# Side-chain swaps in a nanobody against a PTS EIIA type-2 domain

The surface covered by the nanobody combined helices, loops and a short stretch of strand, with nonpolar side chains lying among charged ones, most of them arginines. It belonged to a PTS EIIA type-2 domain-containing protein from Pseudomonadota.

Target sequence: MSAIAELMSTEDIFLDLEVPSKSRLLQEIARHMEAAHGLPRASVFQSLSLRERLGSTALGAGVAIPHARIGEFHRVRGVYARLRRAISFAAPDGLPVSDVLVLLVPQQVSAAHFEILAEAARMFADRRFRQRLSRCEAAREVRQAFADWPGERPGN

Starting nanobody (VHH, 126 residues): QVQLVETGGGLVQPGGSLRLSCTASGFIFMTYSMNWVRQAPGKGLEWLSGINGLDFEIYYADSVKGRFTISRDNAKNTLYLQMNSLQPDDTAVYFCAKGKTSSGFPRGGNFDRLYWGQGTQVTVSS

Structure prediction before any mutation:
Amino acid sequence: MSAIAELMSTEDIFLDLEVPSKSRLLQEIARHMEAAHGLPRASVFQSLSLRERLGSTALGAGVAIPHARIGEFHRVRGVYARLRRAISFAAPDGLPVSDVLVLLVPQQVSAAHFEILAEAARMFADRRFRQRLSRCEAAREVRQAFADWPGERPGN
Amino acid sequence: QVQLVETGGGLVQPGGSLRLSCTASGFIFMTYSMNWVRQAPGKGLEWLSGINGLDFEIYYADSVKGRFTISRDNAKNTLYLQMNSLQPDDTAVYFCAKGKTSSGFPRGGNFDRLYWGQGTQVTVSS
């Protein structure tokens, strides 16, 4: 059972989000973190943007996992967005991105925090998981999909 | 399966420079720590440098600090080592190594948590 479902409440899950670009996506995430969780919008946007400038966080197959250290957190927090229209993300396979999991981590990063990023990447590498997410119609279903993921499988 | 292929080794004069490359496949490169390790003739393994997958935080062994620069390009699944001011005692086989987890560097010499490439020879002599 994946722990990633525990990183999000239903308010942190967006279905059919409309944004025209990566920059606008990160702004909307930052706005949400301020409204829902009290994090300074400018700090969240700046940290995510700075990380993206080091190199794209797109994995390929329409997936990106934007992430950054944020000093006001004690635990990792996640936001999932399925985009209504895929956007350019400088992915290694050249494909636009429509599945986005944003991970905000504490400034003092532990080994457990690195394992969350690796687990997220493994989950989204599983095409059965991506297919299940594409069929979700409610935030509760998305959280359940994360919770139900059985782990890495042979032949995926 | 994990595969790491090092290139860029060769013969260089003292004071010279080389850039090593390591191309990775078989795992999600972005999320793992990556390392350079060397083995001089007749000697044990020496960890040189590591870089994490989260925000590219970098660590160096004292023996190479200021002379070597590690970097990674996650879009190309490639790890680099820029080596400057090379000395004869830098002569070794240089290995690219993947961490077993997304974190942890074998700075204390515990290499059990690494997956290894074949290595590339660097020879520094007149």
């Amino acid at each position: 059972m994946s722990a990633i479902a525990e990183l999000m409440s239903t308010e942190d899950i967006f279905l059919d989000l409309e944004v025209p670009s990566k920059s606008r996506l990160l702004q909307e995430i930052a706005r949400h973190m301020e409204a829902a969780h009290g994090l300074p919008r400018a700090s969240v946007f700046q940290s995510l943007s700075l990380r993206e400038r080091l190199g794209s966080t797109a994995l390929g197959a329409g997936v990106a996992i934007p992430h950054a250290r944020i000093g006001e957190f004690h635990r990792v927090r996640g936001v999932y967005a399925r985009l209504r229209r895929a956007i350019s993300f400088a992915a290694p396979d050249g494909l636009p991105v429509s599945d986005v999991l944003v991970l905000l981590v504490p400034q003092q990063v532990s080994a457990a925090h690195f394992e969350i990023l690796a687990e997220a990447a493994r989950m989204f590498a599983d095409r059965r998981f991506r297919q299940r997410l594409s069929r979700c119609e409610a935030a509760r279903e998305v959280r359940q999909a994360f919770a139900d993921w059985p782990g890495e499988r042979p032949g995926n | 399966q994990v595969q790491l292929v090092e290139t860029g080794g060769g013969l260089v004069q003292p004071g010279g420079s080389l850039r090593l490359s390591c191309t990775a496949s078989g795992f999600i490169f972005m999320t793992y720590s990556m390392n350079w390790v060397r083995q001089a003739p007749g000697k044990g393994l020496e960890w040189l440098s590591g870089i994490n997958g989260l925000d590219f935080e970098i660590y160096y062994a004292d023996s190479v600090k200021g002379r070597f620069t590690i970097s990674r390009d996650n879009a190309k699944n490639t790890l680099y080592l820029q080596m400057n001011s090379l000395q004869p005692d830098d002569t070794a086989v240089y290995f690219c190594a993947k961490g077993k987890t997304s974190s942890g560097f074998p700075r204390g010499g515990n290499f059990d948590r690494l997956y290894w490439g074949q290595g590339t020879q660097v020879t520094v002599s007149s």

All structures and binding effects were computed with a model, and none was measured. Residues were numbered sequentially along each chain, not by an antibody scheme. Each mutant was made from the best design so far and compared with it. The first reference was the starting nanobody, which could not be placed on the target with confidence.

## 1. I28P+D55E

The double swap I28P+D55E was predicted to destabilize binding. Proline restricted the backbone of binder CDR1 and removed an amide hydrogen, while glutamate lengthened an acidic side chain in CDR2. Neither parent nor mutant had a reliable pose, so contacts could not explain the decline. Both swaps were dropped.

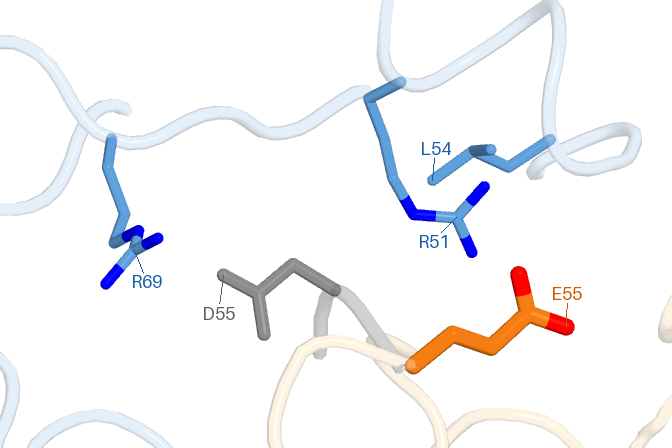
The binder swap D55E with target R51, L54 and R69, showing the old side chain in gray, the new one in orange and target residues in blue. Each close-up shows one of several predicted models, with close polar atoms joined by dashes; the text goes by what most predictions agree on, which may be fewer bonds.

## 2. L54Q

Relative to the starting design, L54Q weakened the modelled association with the target. The swap replaced a nonpolar leucine in binder CDR2 with a polar amide of similar size. The loss of hydrophobic character may have mattered, but the binding geometry was too uncertain to identify a partner. Leucine was retained.

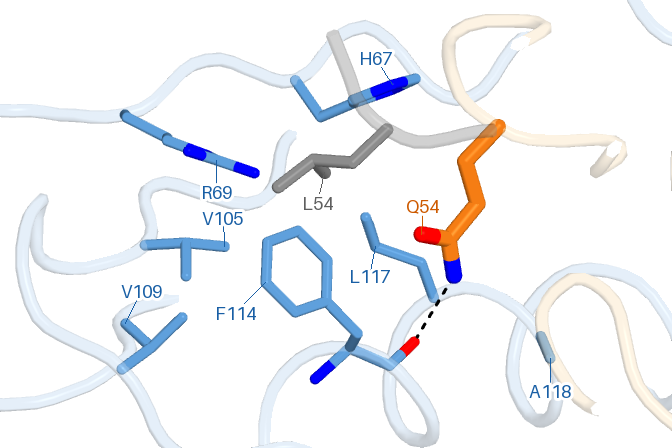
The binder swap L54Q, with target residues including H67, F114, L117 and A118.

## 3. L54D

Taken alone, the L54D mutant was expected to bind less tightly than the starting design. Aspartate put a short, charged side chain at the same CDR2 position, and such groups are costly to remove from water. Although no dependable pose emerged, this result and that of L54Q suggested that the position disfavored polar residues. The swap was discarded.

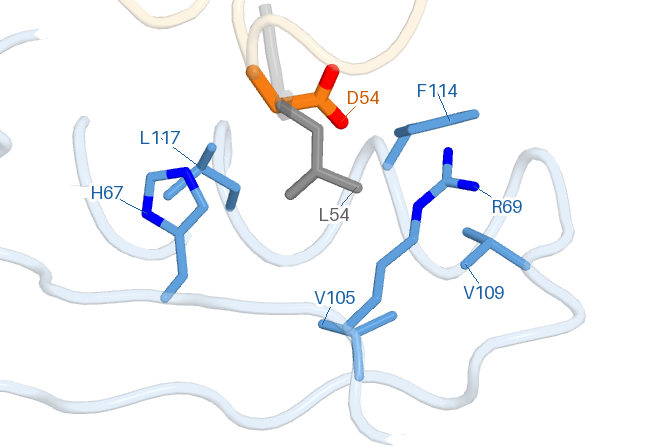
The binder swap L54D, with target residues including H67, R69, F114 and L117.

## 4. L54I

For L54I, the computed verdict was roughly neutral for binding. Isoleucine kept the size and nonpolar character of the binder's leucine and moved only its branch point. Contacts again could not be assigned, but the tolerance fitted a preference for hydrocarbon here. The starting design remained the best so far.

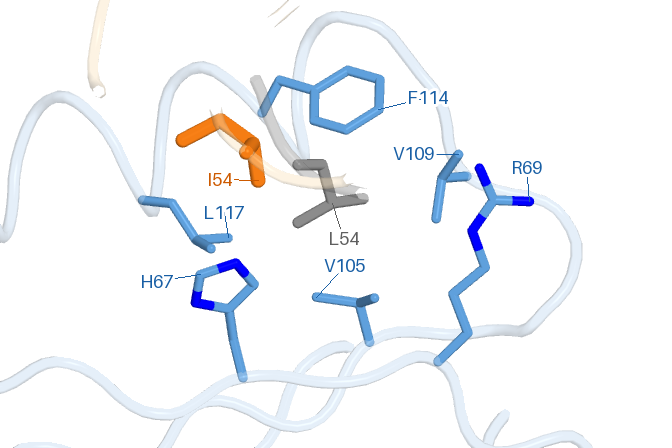
The binder swap L54I, with target residues including H67, V109, F114 and L117.

## 5. M30T

Compared with the starting design, M30T weakened the predicted association. A long, flexible methionine in binder CDR1 gave way to a short, branched residue bearing a hydroxyl. With neither version docked convincingly, the cause stayed unresolved, and methionine was kept.

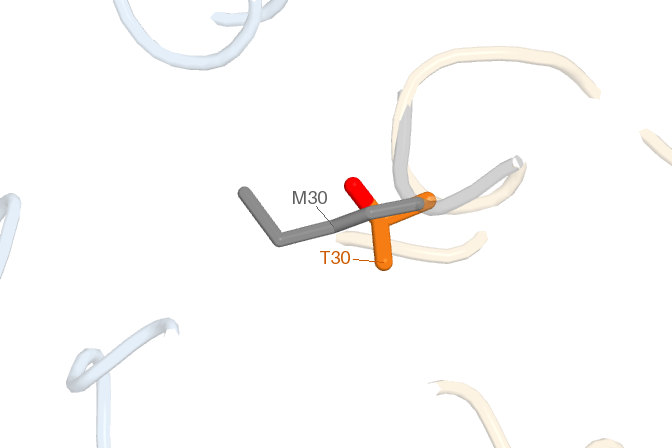
The binder swap M30T, with the old binder laid onto the new pose and no target residue close enough to draw.

## 6. L54D+D55T

The L54D+D55T mutant was expected to hold the target less tightly than the starting design. Together the swaps moved a negative charge one place along binder CDR2 and removed the leucine. The result agreed with that of L54D alone, but there was no trustworthy pose to interpret, and the role of D55T remained unknown. Neither swap was carried forward.

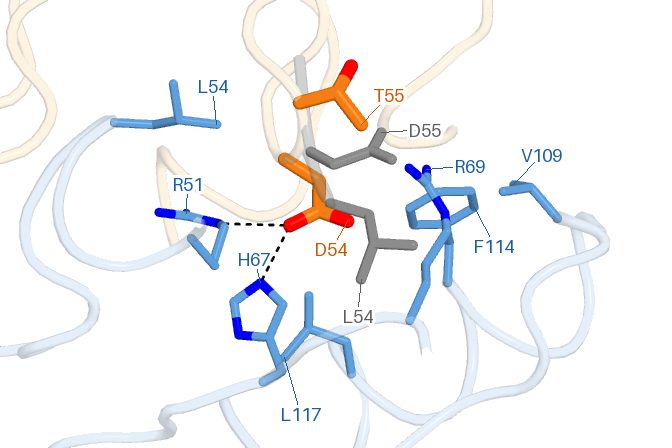
The binder swaps L54D+D55T, with target residues including R51, L54, H67, R69 and F114.

## 7. T31N+L54D

The pair T31N+L54D was computed to be destabilizing for binding. It combined a threonine-to-asparagine change in binder CDR1 with the CDR2 aspartate that had already fared poorly. Placement was still uncertain, and the result showed only that asparagine did not rescue that aspartate. The starting design stood.

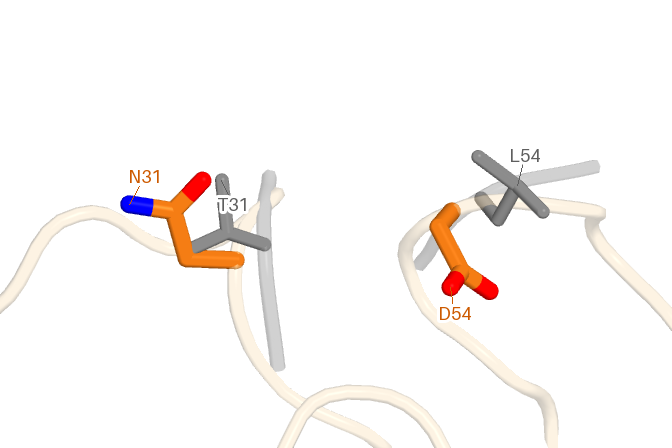
The binder swaps T31N+L54D, with the old binder superimposed on the new pose and no target residue near enough to show.

## 8. N52R+G104S

Relative to the starting design, N52R+G104S greatly strengthened the predicted association. The nanobody now adopted a credible pose, in which binder R52 in CDR2 lay against target F114. Arginine's long chain and flat guanidinium group can cover an aromatic ring better than asparagine can, although here its charge also came close to the like charge of target R69. Binder S104 in CDR3 made no consistent contact.

The arginine offered the more visible explanation, but replacing glycine could have narrowed the conformations open to CDR3, and the swaps were never separated. Both were carried forward in the new best design so far.

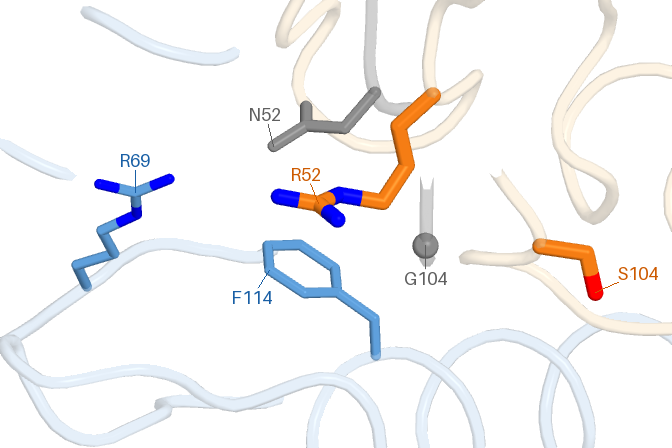
The binder swaps N52R+G104S, with target R69 and F114.

## 9. T31Q+S103K

The T31Q+S103K mutant was predicted to bind far less tightly than the best design so far. In the parent, binder T31 in CDR1 rested on target A118 and hydrogen-bonded to target R122 through both backbone and side chain, while binder S103 in CDR3 touched target A111. The mutant no longer had a well-defined pose.

Both swaps put longer polar side chains where small ones had sat against alanines. Crowding was therefore plausible, although it could not be assigned to either position. Neither swap was kept.

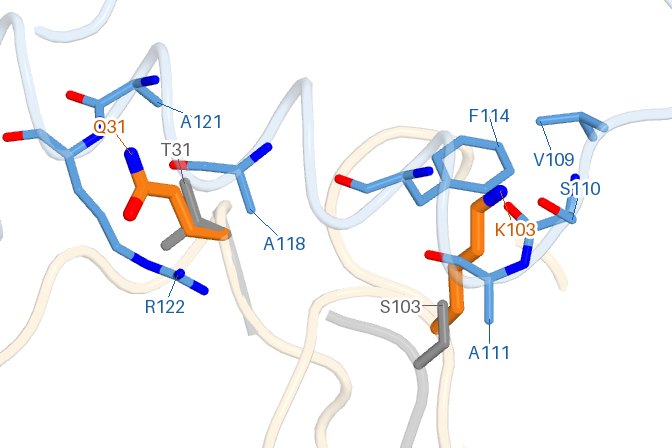
The binder swaps T31Q+S103K laid onto the earlier design's pose, with target residues including A111, F114, A118 and R122.

## 10. T31I+F56P

The combination T31I+F56P was modelled as destabilizing for binding. Binder I31 packed against target A118 and A121 but lacked threonine's hydrogen bonds to target R122. In CDR2, binder P56 still touched target L54, as phenylalanine had. Farther away, binder S102 lost its packing on target F114 and its hydrogen bonds to target E115. This mutant alone could not show which swap was responsible, and it was set aside.

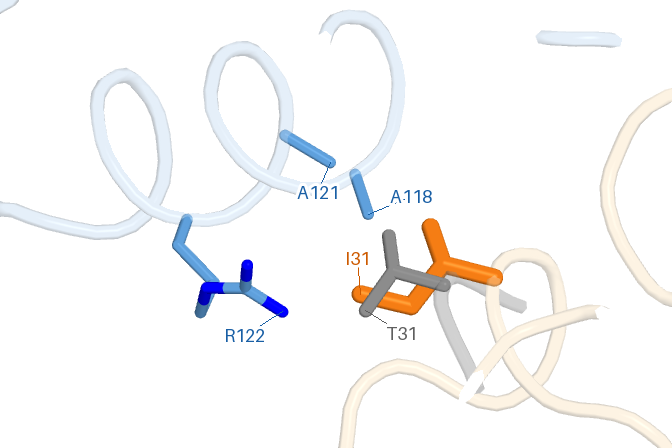
The binder swap T31I in the double mutant, with target A118, A121 and R122.

## 11. T31I

Compared with the best design so far, T31I on its own strengthened the computed association. Binder position 31 exchanged its hydrogen bonds to target R122 for broader packing across target A118, A121 and R122. The small alanines probably left a nonpolar patch of helix that isoleucine covered better than threonine. Binder S102 and S103 lost their packing on target F114 and A111, respectively, but the hydrogen bonds to target E115 survived.

The comparison identified F56P as the liability in the preceding mutant, perhaps because proline removed the aromatic ring or constrained CDR2. T31I was carried forward alongside N52R+G104S.

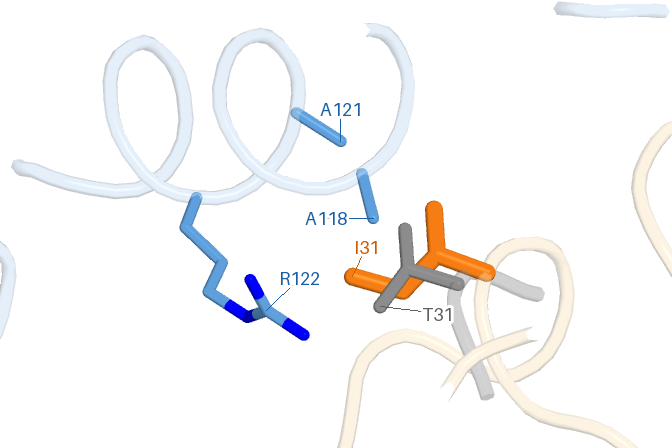
The single binder swap T31I, with target A118, A121 and R122.

## 12. I28T

Taken alone, I28T was expected to make binding much weaker than in the best design so far. Binder I28 in CDR1 had lain against target R122 and A125. Threonine instead touched target L59 in a loop, and binder I31 also lost contact with target R122. The two isoleucines appeared to work together along the helix, in a way that a smaller, more polar residue could not sustain. Binder I28 was retained.

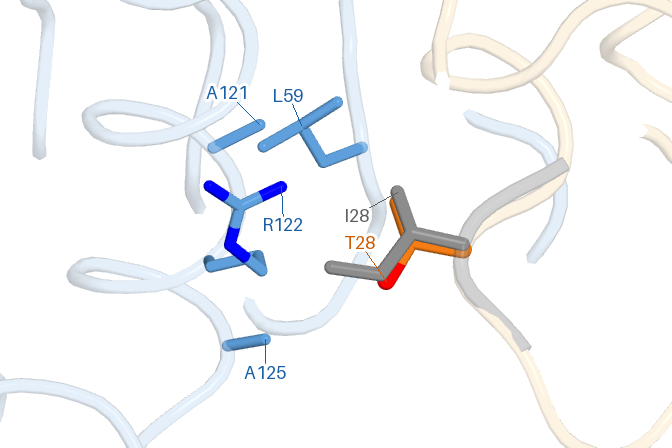
The binder swap I28T, with target L59, A121, R122 and A125.

## 13. Y32S

The swap Y32S was predicted to destabilize the complex. Binder Y32 in CDR1 had hydrogen-bonded to target R122, whereas serine found no lasting partner, presumably because its hydroxyl could not reach as far. Binder I31 also lost its packing on target R122, and the backbone hydrogen bond between binder S102 and target E115 disappeared. A new backbone hydrogen bond between binder G53 and target R51 evidently did not compensate, and tyrosine was kept.

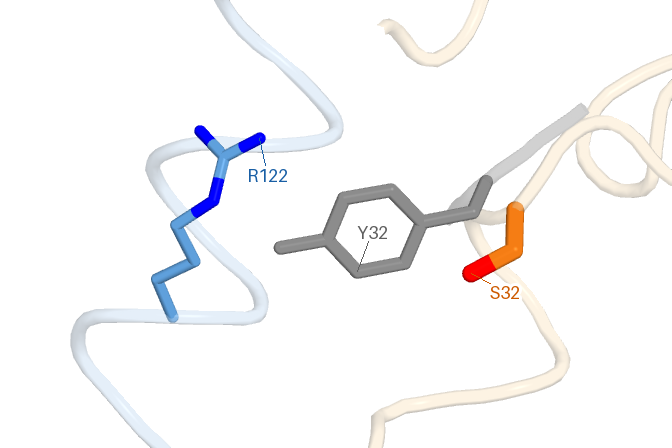
The binder swap Y32S, with target R122.

## 14. L54F

Relative to the best design so far, L54F strengthened the modelled association. Binder L54 had made backbone hydrogen bonds to target R51 and H67 while packing against target F114 and L117. Phenylalanine preserved all of these and added packing on target H67 and A118.

The larger ring probably filled this mostly nonpolar site more completely. That reading also fitted the earlier tolerance of isoleucine and the poor results with glutamine and aspartate, although those mutants had lacked reliable poses. L54F was carried forward.

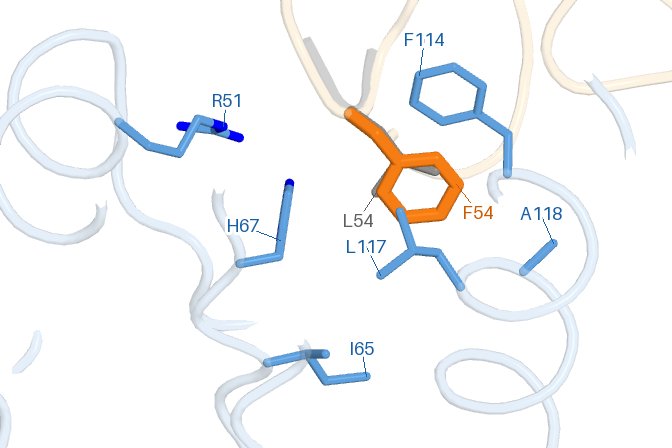
The binder swap L54F, with target R51, I65, H67, F114, L117 and A118.

## 15. F56S

By itself, F56S was expected to leave the nanobody far less tightly bound than the best design so far. The ring of binder F56 in CDR2 had covered target R51 and L54, both helical residues, and serine made no persistent contact. A small hydroxyl-bearing side chain was probably a poor substitute against leucine and the long arm of arginine. Binder S102 also traded its hydrogen bond to target E115 for packing on target F114. The swap was rejected.

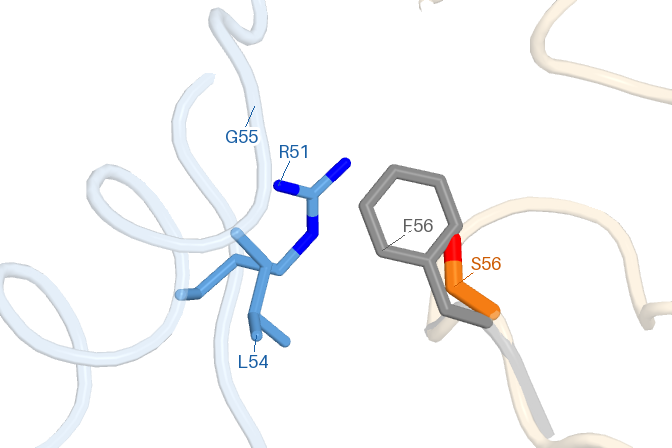
The binder swap F56S, with target R51, L54 and G55.

## 16. I58L+F105L

For I58L+F105L, the predicted effect on binding was about neutral. Neither binder position 58 in CDR2 nor 105 in CDR3 engaged the target consistently, before or after the swaps. Binder S102 again gave up its hydrogen bond to target E115 and packed on target F114. Because that shift came with little change here, the lost ring seemed the likelier cause of the decline with F56S. The best design so far was left unchanged.

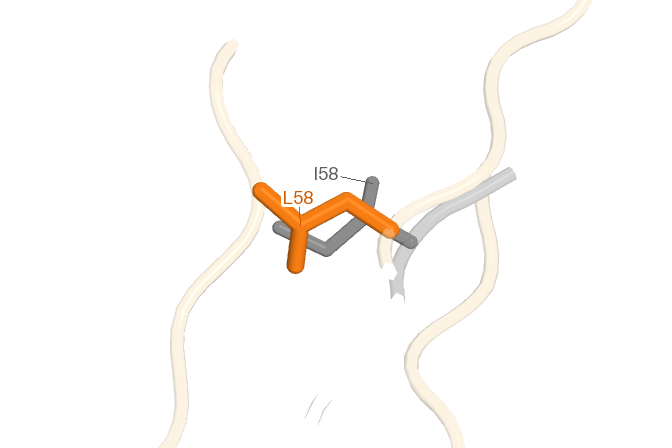
The binder swap I58L, with no target residue close enough to draw.

## 17. F54Y

Compared with the best design so far, F54Y greatly weakened the computed association. Binder Y54 kept the backbone hydrogen bonds to target R51 and H67 and the packing on target H67, F114 and L117, but no longer touched target A118. Binder I28 and I31 both lost contact with target R122. New hydrogen bonds joined the backbone of binder G53 to target R51, and binder S102 to the backbone of target F114.

The added hydroxyl had no evident partner. It may have been too polar or too bulky for the site, shifting CDR1 against the helix. Phenylalanine was retained.

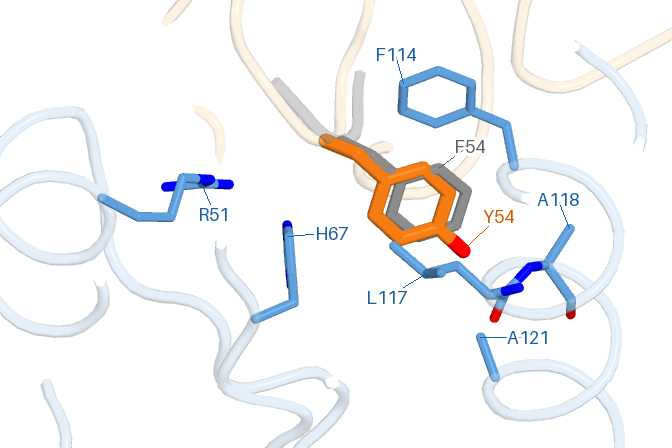
The binder swap F54Y, with target R51, H67, F114, L117, A118 and A121.

## The final design and the target's preferences

The best design overall was mutant 14, which carried T31I+N52R+L54F+G104S. It was predicted to bind far better than the starting nanobody, and its interface was modelled with moderate confidence.

Final sequence: QVQLVETGGGLVQPGGSLRLSCTASGFIFMIYSMNWVRQAPGKGLEWLSGIRGFDFEIYYADSVKGRFTISRDNAKNTLYLQMNSLQPDDTAVYFCAKGKTSSSFPRGGNFDRLYWGQGTQVTVSS

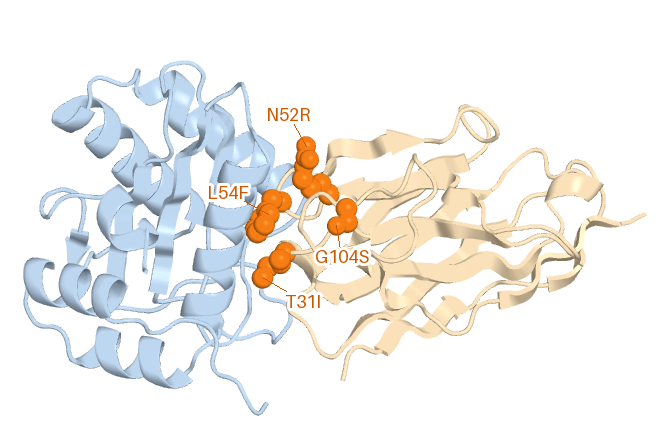
The whole final complex, with the target in pale blue, the binder in pale orange and the side chains that differ from the start as orange spheres.

The predictions favored an interface carried mainly by CDR1 and CDR2. In CDR1, they preferred isoleucine at binder positions 28 and 31, against the target helix bearing A118, A121, R122 and A125, and a tyrosine at binder position 32 long enough to hydrogen-bond to target R122. Binder M30 lay on target T57 and L59. In CDR2, they favored phenylalanine at binder position 54, among target H67, F114, L117 and A118, and again at binder position 56, over target R51 and L54.

Binder R52 and S104 were supported only as a pair. Binder D55 formed a salt bridge with target R69, possibly easing that residue's repulsion of binder R52, and both binder residues packed on target F114. CDR3 contributed little direct contact beyond the hydrogen bond from binder S102 to target E115.

The predictions argued against polar groups at binder position 54, even a tyrosine hydroxyl, and against small polar replacements at positions 28, 30, 32 and 56. They also disfavored proline at position 56 and longer polar side chains introduced together at 31 and 103. Overall, they favored closely fitting nonpolar side chains, bordered by polar groups able to reach the target's charged residues.